Engineer: The site on FadM, a long-chain acyl-CoA thioesterase from Gammaproteobacteria, mixes hydrophobic side chains with charged ones and exposed backbone. How does a binder cover the greasy parts without stranding polar groups away from water? The starting point is an 81-residue helical minibinder.

Target: MFQITLSVRDYECDMQGIVNNAVYLNYFEHARHEYLHSIGLDFKALLLQNIVLVATRVEVDYKRSLKSGDIFSVTVNIEKSSPIRYVFEQTIMIEDKVMANAKTYVVSLNEHGKPTRFPILEKIS

Starting binder: SNNGLTRRERLQALIRVLRRFIDALLRNFREFAGEQLARAAAGEEPEGEEEAELDFTPDELRRILDALPRQFDEFFERMAQ

Structure prediction before any mutation:
Amino acid sequence: MFQITLSVRDYECDMQGIVNNAVYLNYFEHARHEYLHSIGLDFKALLLQNIVLVATRVEVDYKRSLKSGDIFSVTVNIEKSSPIRYVFEQTIMIEDKVMANAKTYVVSLNEHGKPTRFPILEKIS
Amino acid sequence: SNNGLTRRERLQALIRVLRRFIDALLRNFREFAGEQLARAAAGEEPEGEEEAELDFTPDELRRILDALPRQFDEFFERMAQ
């Protein structure tokens, strides 16, 4: 399973050293970007293939707070629900503890703004 | 490099090209979504199985109409930093 390791930065925290909930979305997005980059599908590469990915829904379950100085992992798993619909499932963990879960629902469009198949993602299951 | 564009100038040129591309994509999607929402309101169904697999639901179309401009605005804000 793909994952990255990140650390909490001071500017991401409130005065109590607790990470704001909105920042978790940035951690999830960064990990998705790193995953796509690792398979040759960063934003520029996708535009060269006339593909735009759009997030239509994000679900986050906040289980345990991240704090200043924490080092954590973010996992990335992707499921295909149709030729044009994908779900990223992600978990933020410190060791064996789940800090947060997310599902990000994504669709793929072509340069004409119409739904398009994304063959490279169709190969991952 | 002395008679080439600076990194800032290259970035700004890229942003302009991407903005034109994205503006056209947004316009095309709004037209497509409008057509599909009108078809759904008229009770029309997709032609064939292949078209049905690529068909967005009315709820999905509305979500993309709302989300897509925000996603591009956020992208450009990050690039300008």

Analyst: Comparing variants, each against its parent, the best design so far, lets us examine that. All structures and binding outcomes here are computed predictions, not measurements.

Engineer: What does p.Phe32Tyr do in the binder's first helix?

Analyst: The modelled interaction gets stronger, and this design becomes the parent. Both rings lie against target Lys114 and Pro115, so the local contacts don't explain the gain. Elsewhere, binder Glu53 adds backbone hydrogen bonds to target Ser82 and Arg85, and binder Ile64 reaches target Val54.

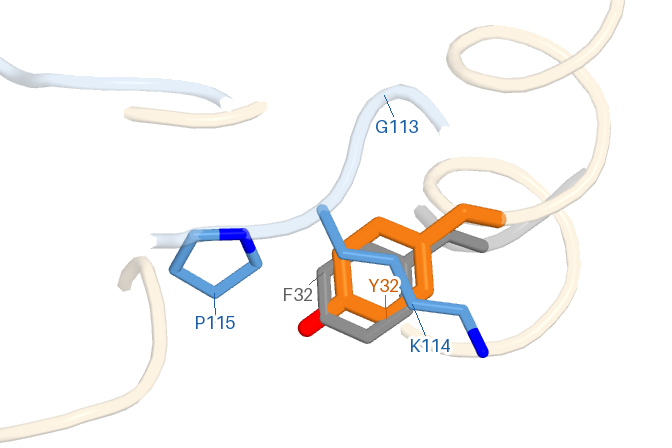
The p.Phe32Tyr site, with the old side chain gray, the new one orange, and target Gly113, Lys114 and Pro115 blue. Dashes in these pictures mark polar contacts in a single prediction; a bond that most other predictions lack is treated as absent in the text.

Engineer: And p.Phe56Arg, in the loop before the third helix?

Analyst: It is predicted to be severely damaging. The parent's phenylalanine sits among target Ile84, Val107, Leu109 and Pro115, whereas the variant has no reliable placement. This hydrophobic patch probably cannot compensate a charged group for losing its water.

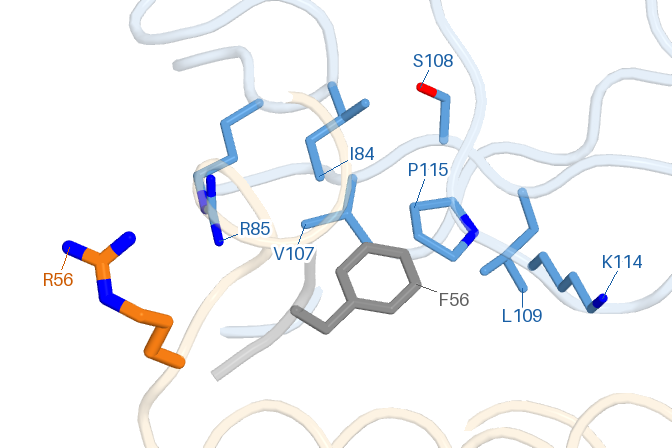
The p.Phe56Arg variant overlaid on the parent's pose, near target Ile84, Val107, Leu109 and Pro115.

Engineer: How about p.Glu50Asp, in the second helix?

Analyst: The modelled interaction gets weaker. Binder Glu50 only grazes target Arg117, and with the shorter acid the binding arrangement is uncertain. So faint a contact doesn't explain the loss.

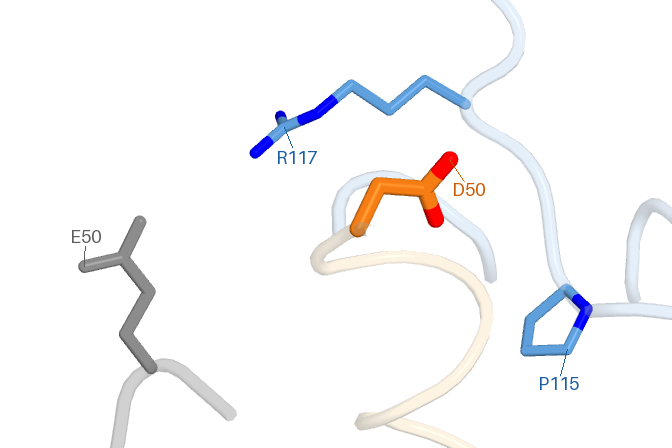
The p.Glu50Asp variant overlaid on the parent's pose, beside target Pro115 and Arg117.

Engineer: What happens with p.Gln71Met, in the third helix?

Analyst: It is predicted to be tolerated, with no clear change, so the parent stays. Glutamine hydrogen-bonds to the backbone of target Leu53, while methionine rests against target Phe43 and Val54. New hydrophobic contact may offset the lost bond.

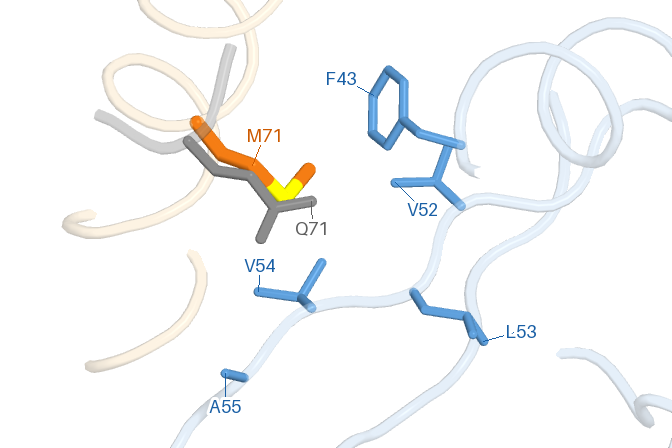
The p.Gln71Met site with target Phe43, Leu53 and Val54.

Engineer: And p.Glu60Met, earlier in that helix?

Analyst: Here the modelled interaction gets much weaker. Binder Glu60 lies against target Arg85 and forms a salt bridge with it, and the methionine variant cannot be placed with confidence. Methionine has similar reach but no charge, which suggests that the ion pair matters.

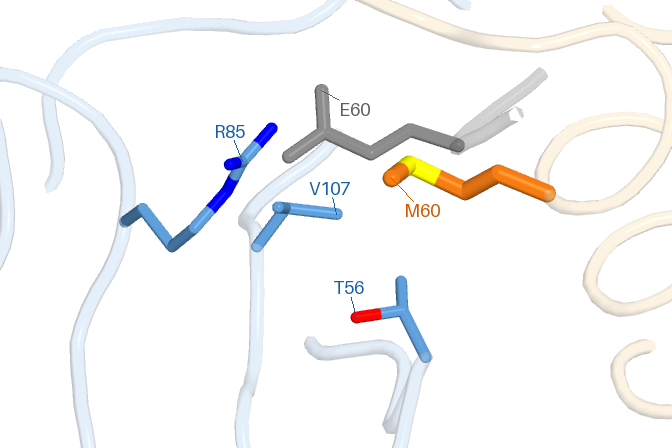
The p.Glu60Met site with target Thr56, Arg85 and Val107.

Engineer: What about combining p.Asn28His, p.Phe56Gln and p.Arg63Tyr, across the first helix, loop and third helix?

Analyst: Together they are predicted to be highly damaging. In the parent, Asn28 touches target His112, Phe56 covers the hydrophobic patch, and Arg63 meets target Thr56. The variant has no dependable pose. A polar glutamine on that patch is a plausible cause, but this design cannot separate the substitutions.

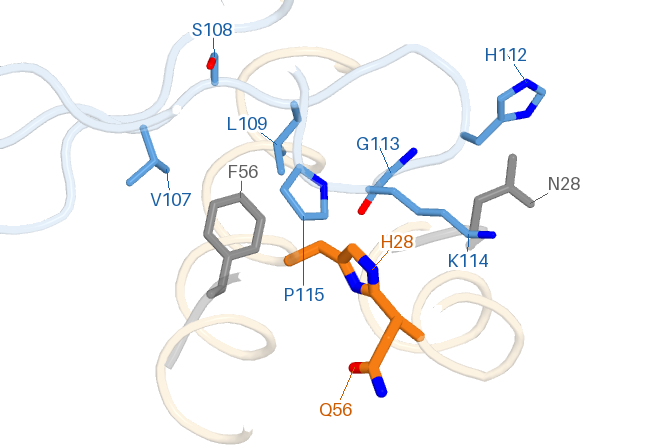
Substitutions p.Phe56Gln and p.Asn28His overlaid on the parent's pose, near target Val107, Leu109, His112 and Pro115.

Engineer: How does p.Leu25Ile fare, in the first helix?

Analyst: It is predicted to be advantageous and joins Tyr32 in the parent. Either isomer presses against target Glu111, but binder Asn28 now hydrogen-bonds to that residue's backbone. Branching closer to the main chain may let the helix settle a little differently.

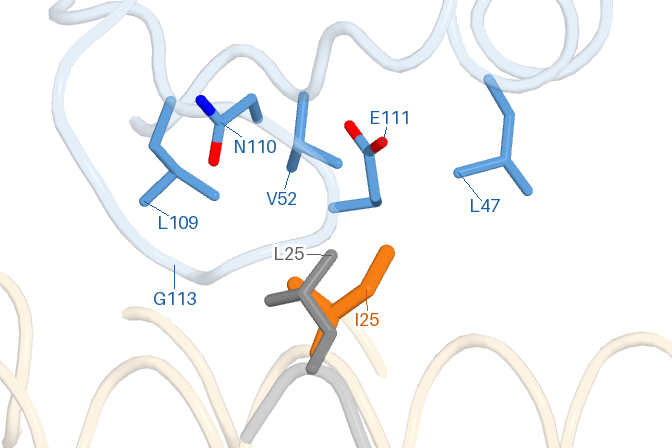
The p.Leu25Ile site with target Val52, Glu111 and Gly113.

Engineer: What does p.Phe56Leu do in the loop?

Analyst: The modelled interaction gets weaker, so the parent keeps phenylalanine. Leucine still touches target Ile84, Val107 and Pro115 but misses Leu109, and binder Ile64 loses target Val107. The smaller side chain seems to suit the patch chemically while covering less of it.

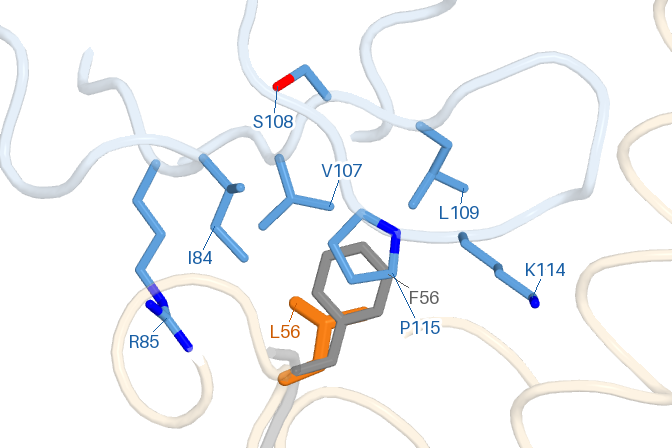
The p.Phe56Leu site with target Ile84, Val107, Leu109 and Pro115.

Engineer: And p.Arg78Tyr, near the end of the third helix?

Analyst: Predicted binding is essentially unchanged, and the parent stands. Arginine's salt bridge to target Glu29 gives way to a tyrosine that only brushes target His33. That ion pair apparently contributes little, so salt bridges need judging individually.

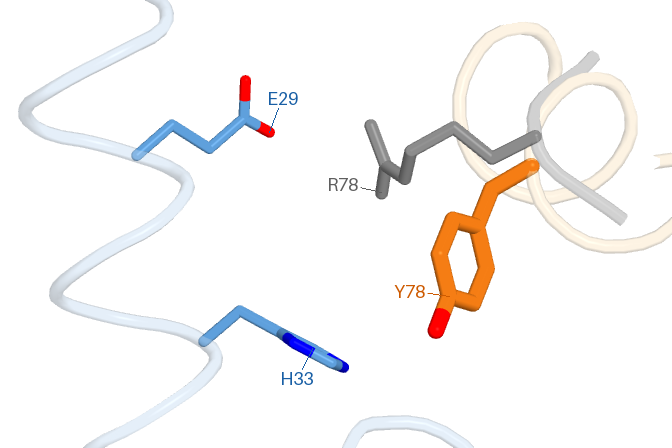
The p.Arg78Tyr site with target Glu29 and His33.

Engineer: What about p.Gln71His, in the same helix?

Analyst: That substitution is predicted to be damaging. In this parent, glutamine hydrogen-bonds to the backbone of target Leu53 and Ala55. Histidine keeps the Leu53 bond and meets target Phe43, but loses Ala55. Since methionine is tolerated without such bonds, the rigid ring may simply fit this strand less well than a flexible chain.

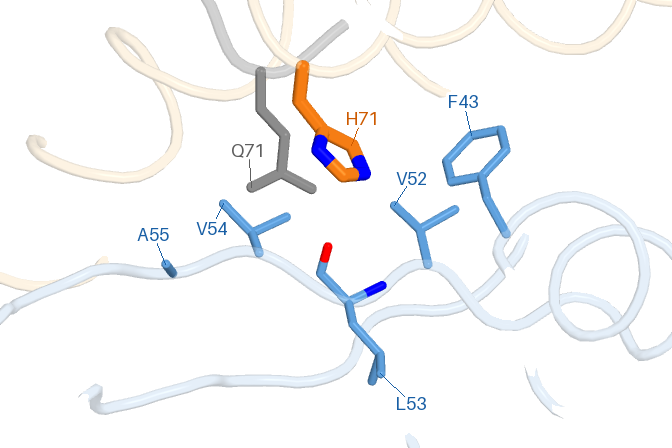
The p.Gln71His site with target Phe43, Leu53 and Ala55.

Engineer: And next door, p.Phe72Tyr?

Analyst: The modelled interaction gets weaker. Phenylalanine contacts target Phe43 and Val52, whereas tyrosine keeps only Val52. Binder Leu18 picks up target Phe43, but binder Ile22 loses target Leu47. The hydroxyl may be awkward in these nonpolar surroundings and shift the packing.

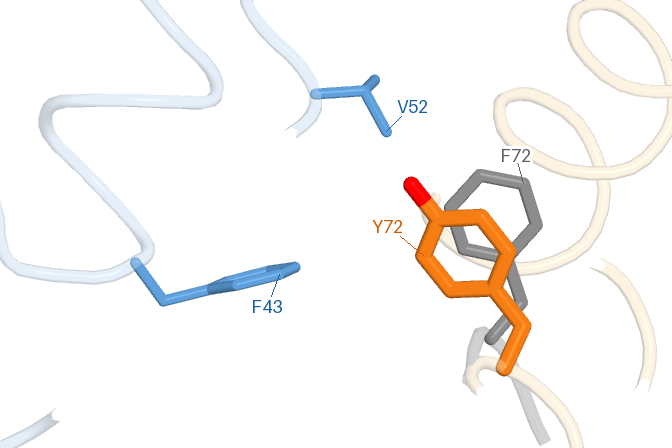
The p.Phe72Tyr site with target Phe43 and Val52.

Engineer: What comes of p.Ile25Asn, in the first helix?

Analyst: A much weaker modelled interaction. Isoleucine rests on target Glu111, while asparagine merely skims it and target Val52, Asn110 and Gly113. Binder Ile22 and Leu68 also lose target Phe43 and Val54, respectively. With leucine and isoleucine both workable, this position appears to need hydrophobic bulk.

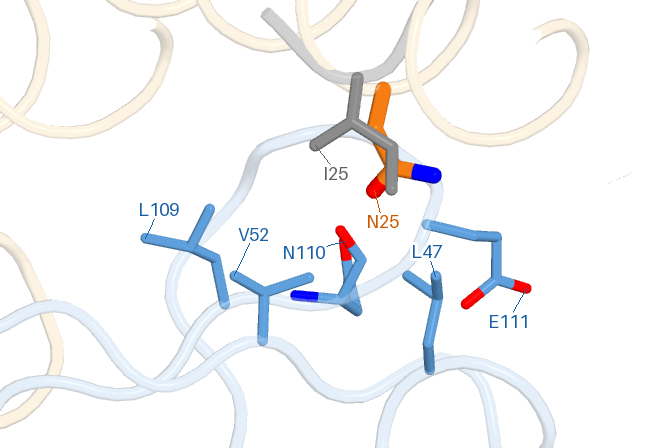
The p.Ile25Asn site with target Val52, Asn110 and Glu111.

Engineer: How does p.Phe21Arg in the first helix fare alongside p.Asp55Ser and p.Phe56Leu in the loop?

Analyst: The combination is predicted to be advantageous, and all three enter the parent. Binder Phe21 lies against target Leu47 and Glu111; arginine instead hydrogen-bonds to target Asn50 and the backbone of Leu47 and Leu48. Those two sit near a helix end, where free carbonyls could suit arginine's donors. Binder Ser55 keeps aspartate's backbone hydrogen bond to target Arg85, and Leu56 again misses target Leu109. Binder Glu53 also gains a salt bridge to target Arg117.

Because p.Phe56Leu alone weakens predicted binding, the benefit probably involves the other substitutions, though neither is isolated.

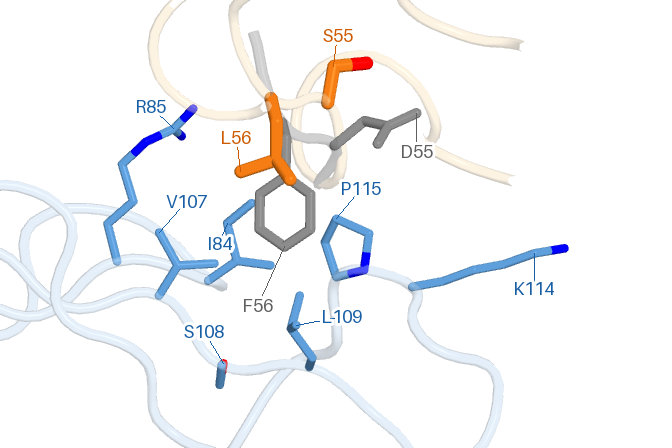
Substitutions p.Phe56Leu and p.Asp55Ser with target Ile84, Arg85, Val107 and Pro115.

Engineer: What about p.Arg21Lys and p.Leu56Phe, with p.Arg62Tyr in the third helix?

Analyst: The modelled interaction holds about level, so the parent is retained. Lysine keeps the bond to target Asn50 and touches Leu47, but lacks arginine's backbone bonds. Phenylalanine regains target Leu109, while binder position 62 has no lasting contact either way. The salt bridge from binder Glu53 to target Arg117 disappears. Gains and losses may cancel.

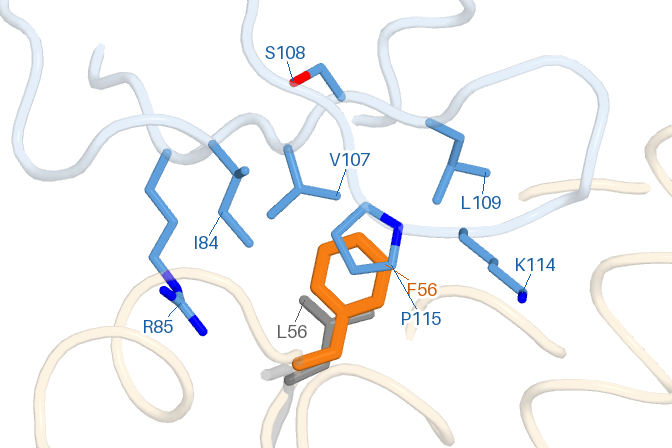
The p.Leu56Phe site with target Ile84, Val107, Leu109 and Pro115.

Engineer: And p.Leu68Glu, midway along the third helix?

Analyst: It is predicted to be tolerated, without displacing the parent. Leucine contacts target Val54, whereas glutamate hardly reaches target Ala55. The first helix trades some contacts for others, with binder Leu11 and Ile15 now meeting target Phe43. That rearrangement may compensate.

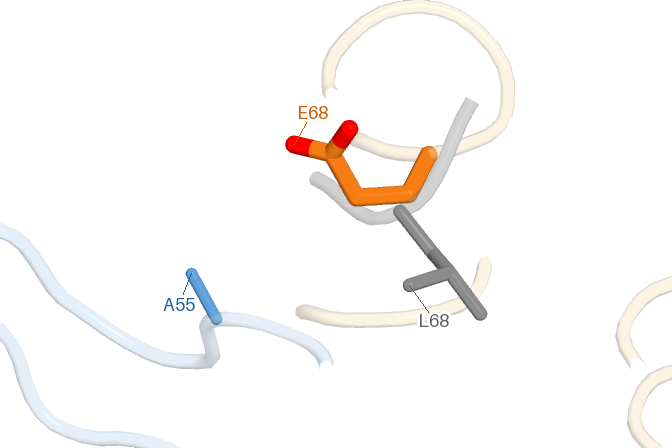
The p.Leu68Glu site by target Ala55, with the parent overlaid on the new pose.

Engineer: What does p.Glu53Gln do in the second helix?

Analyst: It leaves the modelled interaction about the same and is not carried forward. Both side chains touch target Pro83, and the salt bridge to target Arg117 becomes a hydrogen bond. A neutral partner of the same length seems sufficient.

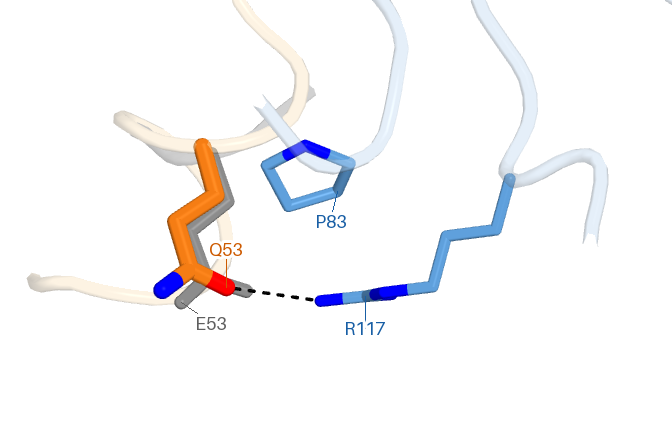
The p.Glu53Gln site with target Pro83 and Arg117.

Engineer: How about p.Arg63Gln, in the third helix?

Analyst: This is predicted to be tolerated, and the parent remains. Glutamine preserves the contact with target Thr56 and removes a positive charge close to target Arg57. Any repulsion there is probably mild, perhaps screened by water.

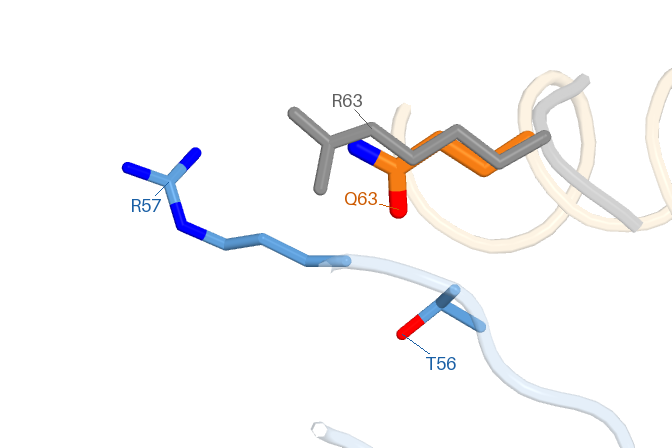
The p.Arg63Gln site with target Thr56 and Arg57.

Engineer: And p.Asn28His, p.Tyr32Phe and p.Glu53Asn together, in the first and second helices?

Analyst: The modelled interaction gets weaker. Histidine still touches target His112 but lacks asparagine's bond to the backbone of target Glu111. Phenylalanine keeps tyrosine's contacts with target Lys114 and Pro115, although it reverses an earlier gain. Binder Asn53 retains target Pro83 but no longer pairs with Arg117. Any of these could contribute.

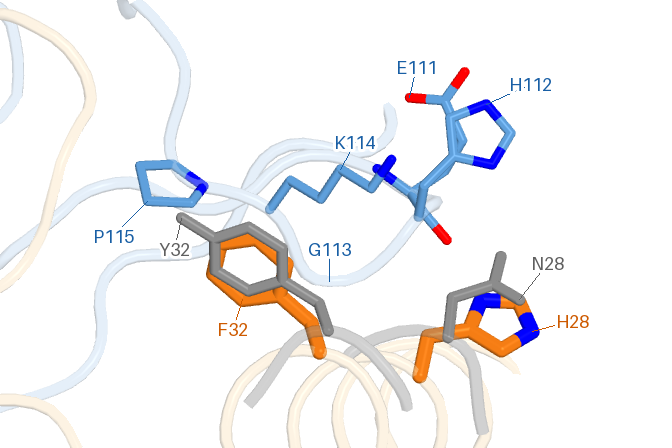
Substitutions p.Tyr32Phe and p.Asn28His with target Glu111, His112, Lys114 and Pro115.

Engineer: Which design ranks highest overall?

Analyst: The one carrying p.Phe21Arg, p.Leu25Ile, p.Phe32Tyr, p.Asp55Ser and p.Phe56Leu. Its modelled interaction is much stronger than the starting binder's, and its interface is predicted with confidence.

Its sequence: SNNGLTRRERLQALIRVLRRRIDAILRNFREYAGEQLARAAAGEEPEGEEEAELSLTPDELRRILDALPRQFDEFFERMAQ

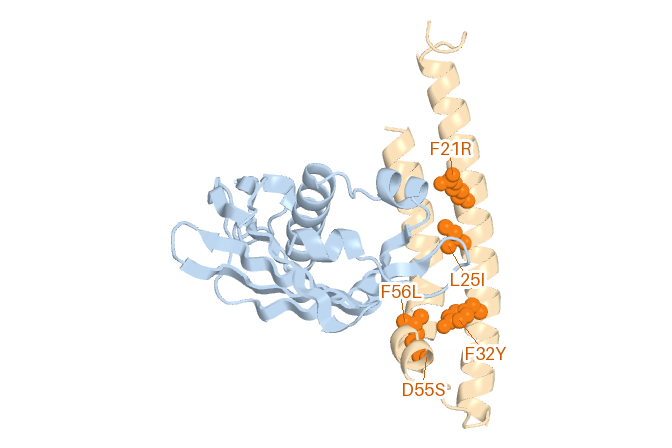
The whole final complex, with the target pale blue, the binder pale orange, and side chains that differ from the start as orange spheres.

Engineer: So what does this target want from a binder?

Analyst: The predictions favor a hydrophobic residue at binder position 56, over target Ile84, Val107 and Pro115. Phenylalanine beats leucine in a direct comparison, even though the best design carries leucine. They also favor glutamate at binder position 60 for target Arg85, and phenylalanine at 72 for target Phe43 and Val52.

Along the binder's first helix, they prefer isoleucine at 25 and tyrosine at 32, against the target loop from Glu111 to Pro115. Binder Arg21 and Asn28 supply hydrogen bonds to target backbone, though their support comes only from combined substitutions. Glutamate or glutamine serves at binder position 53, and glutamine or methionine at 71, while 63, 68 and 78 each accept a quite different residue.

The predictions argue most strongly against giving the binder arginine at 56, asparagine at 25 or methionine at 60. They also disfavor tyrosine at 72, histidine at 71 and aspartate at 50, so even a modest chemical change can carry a cost.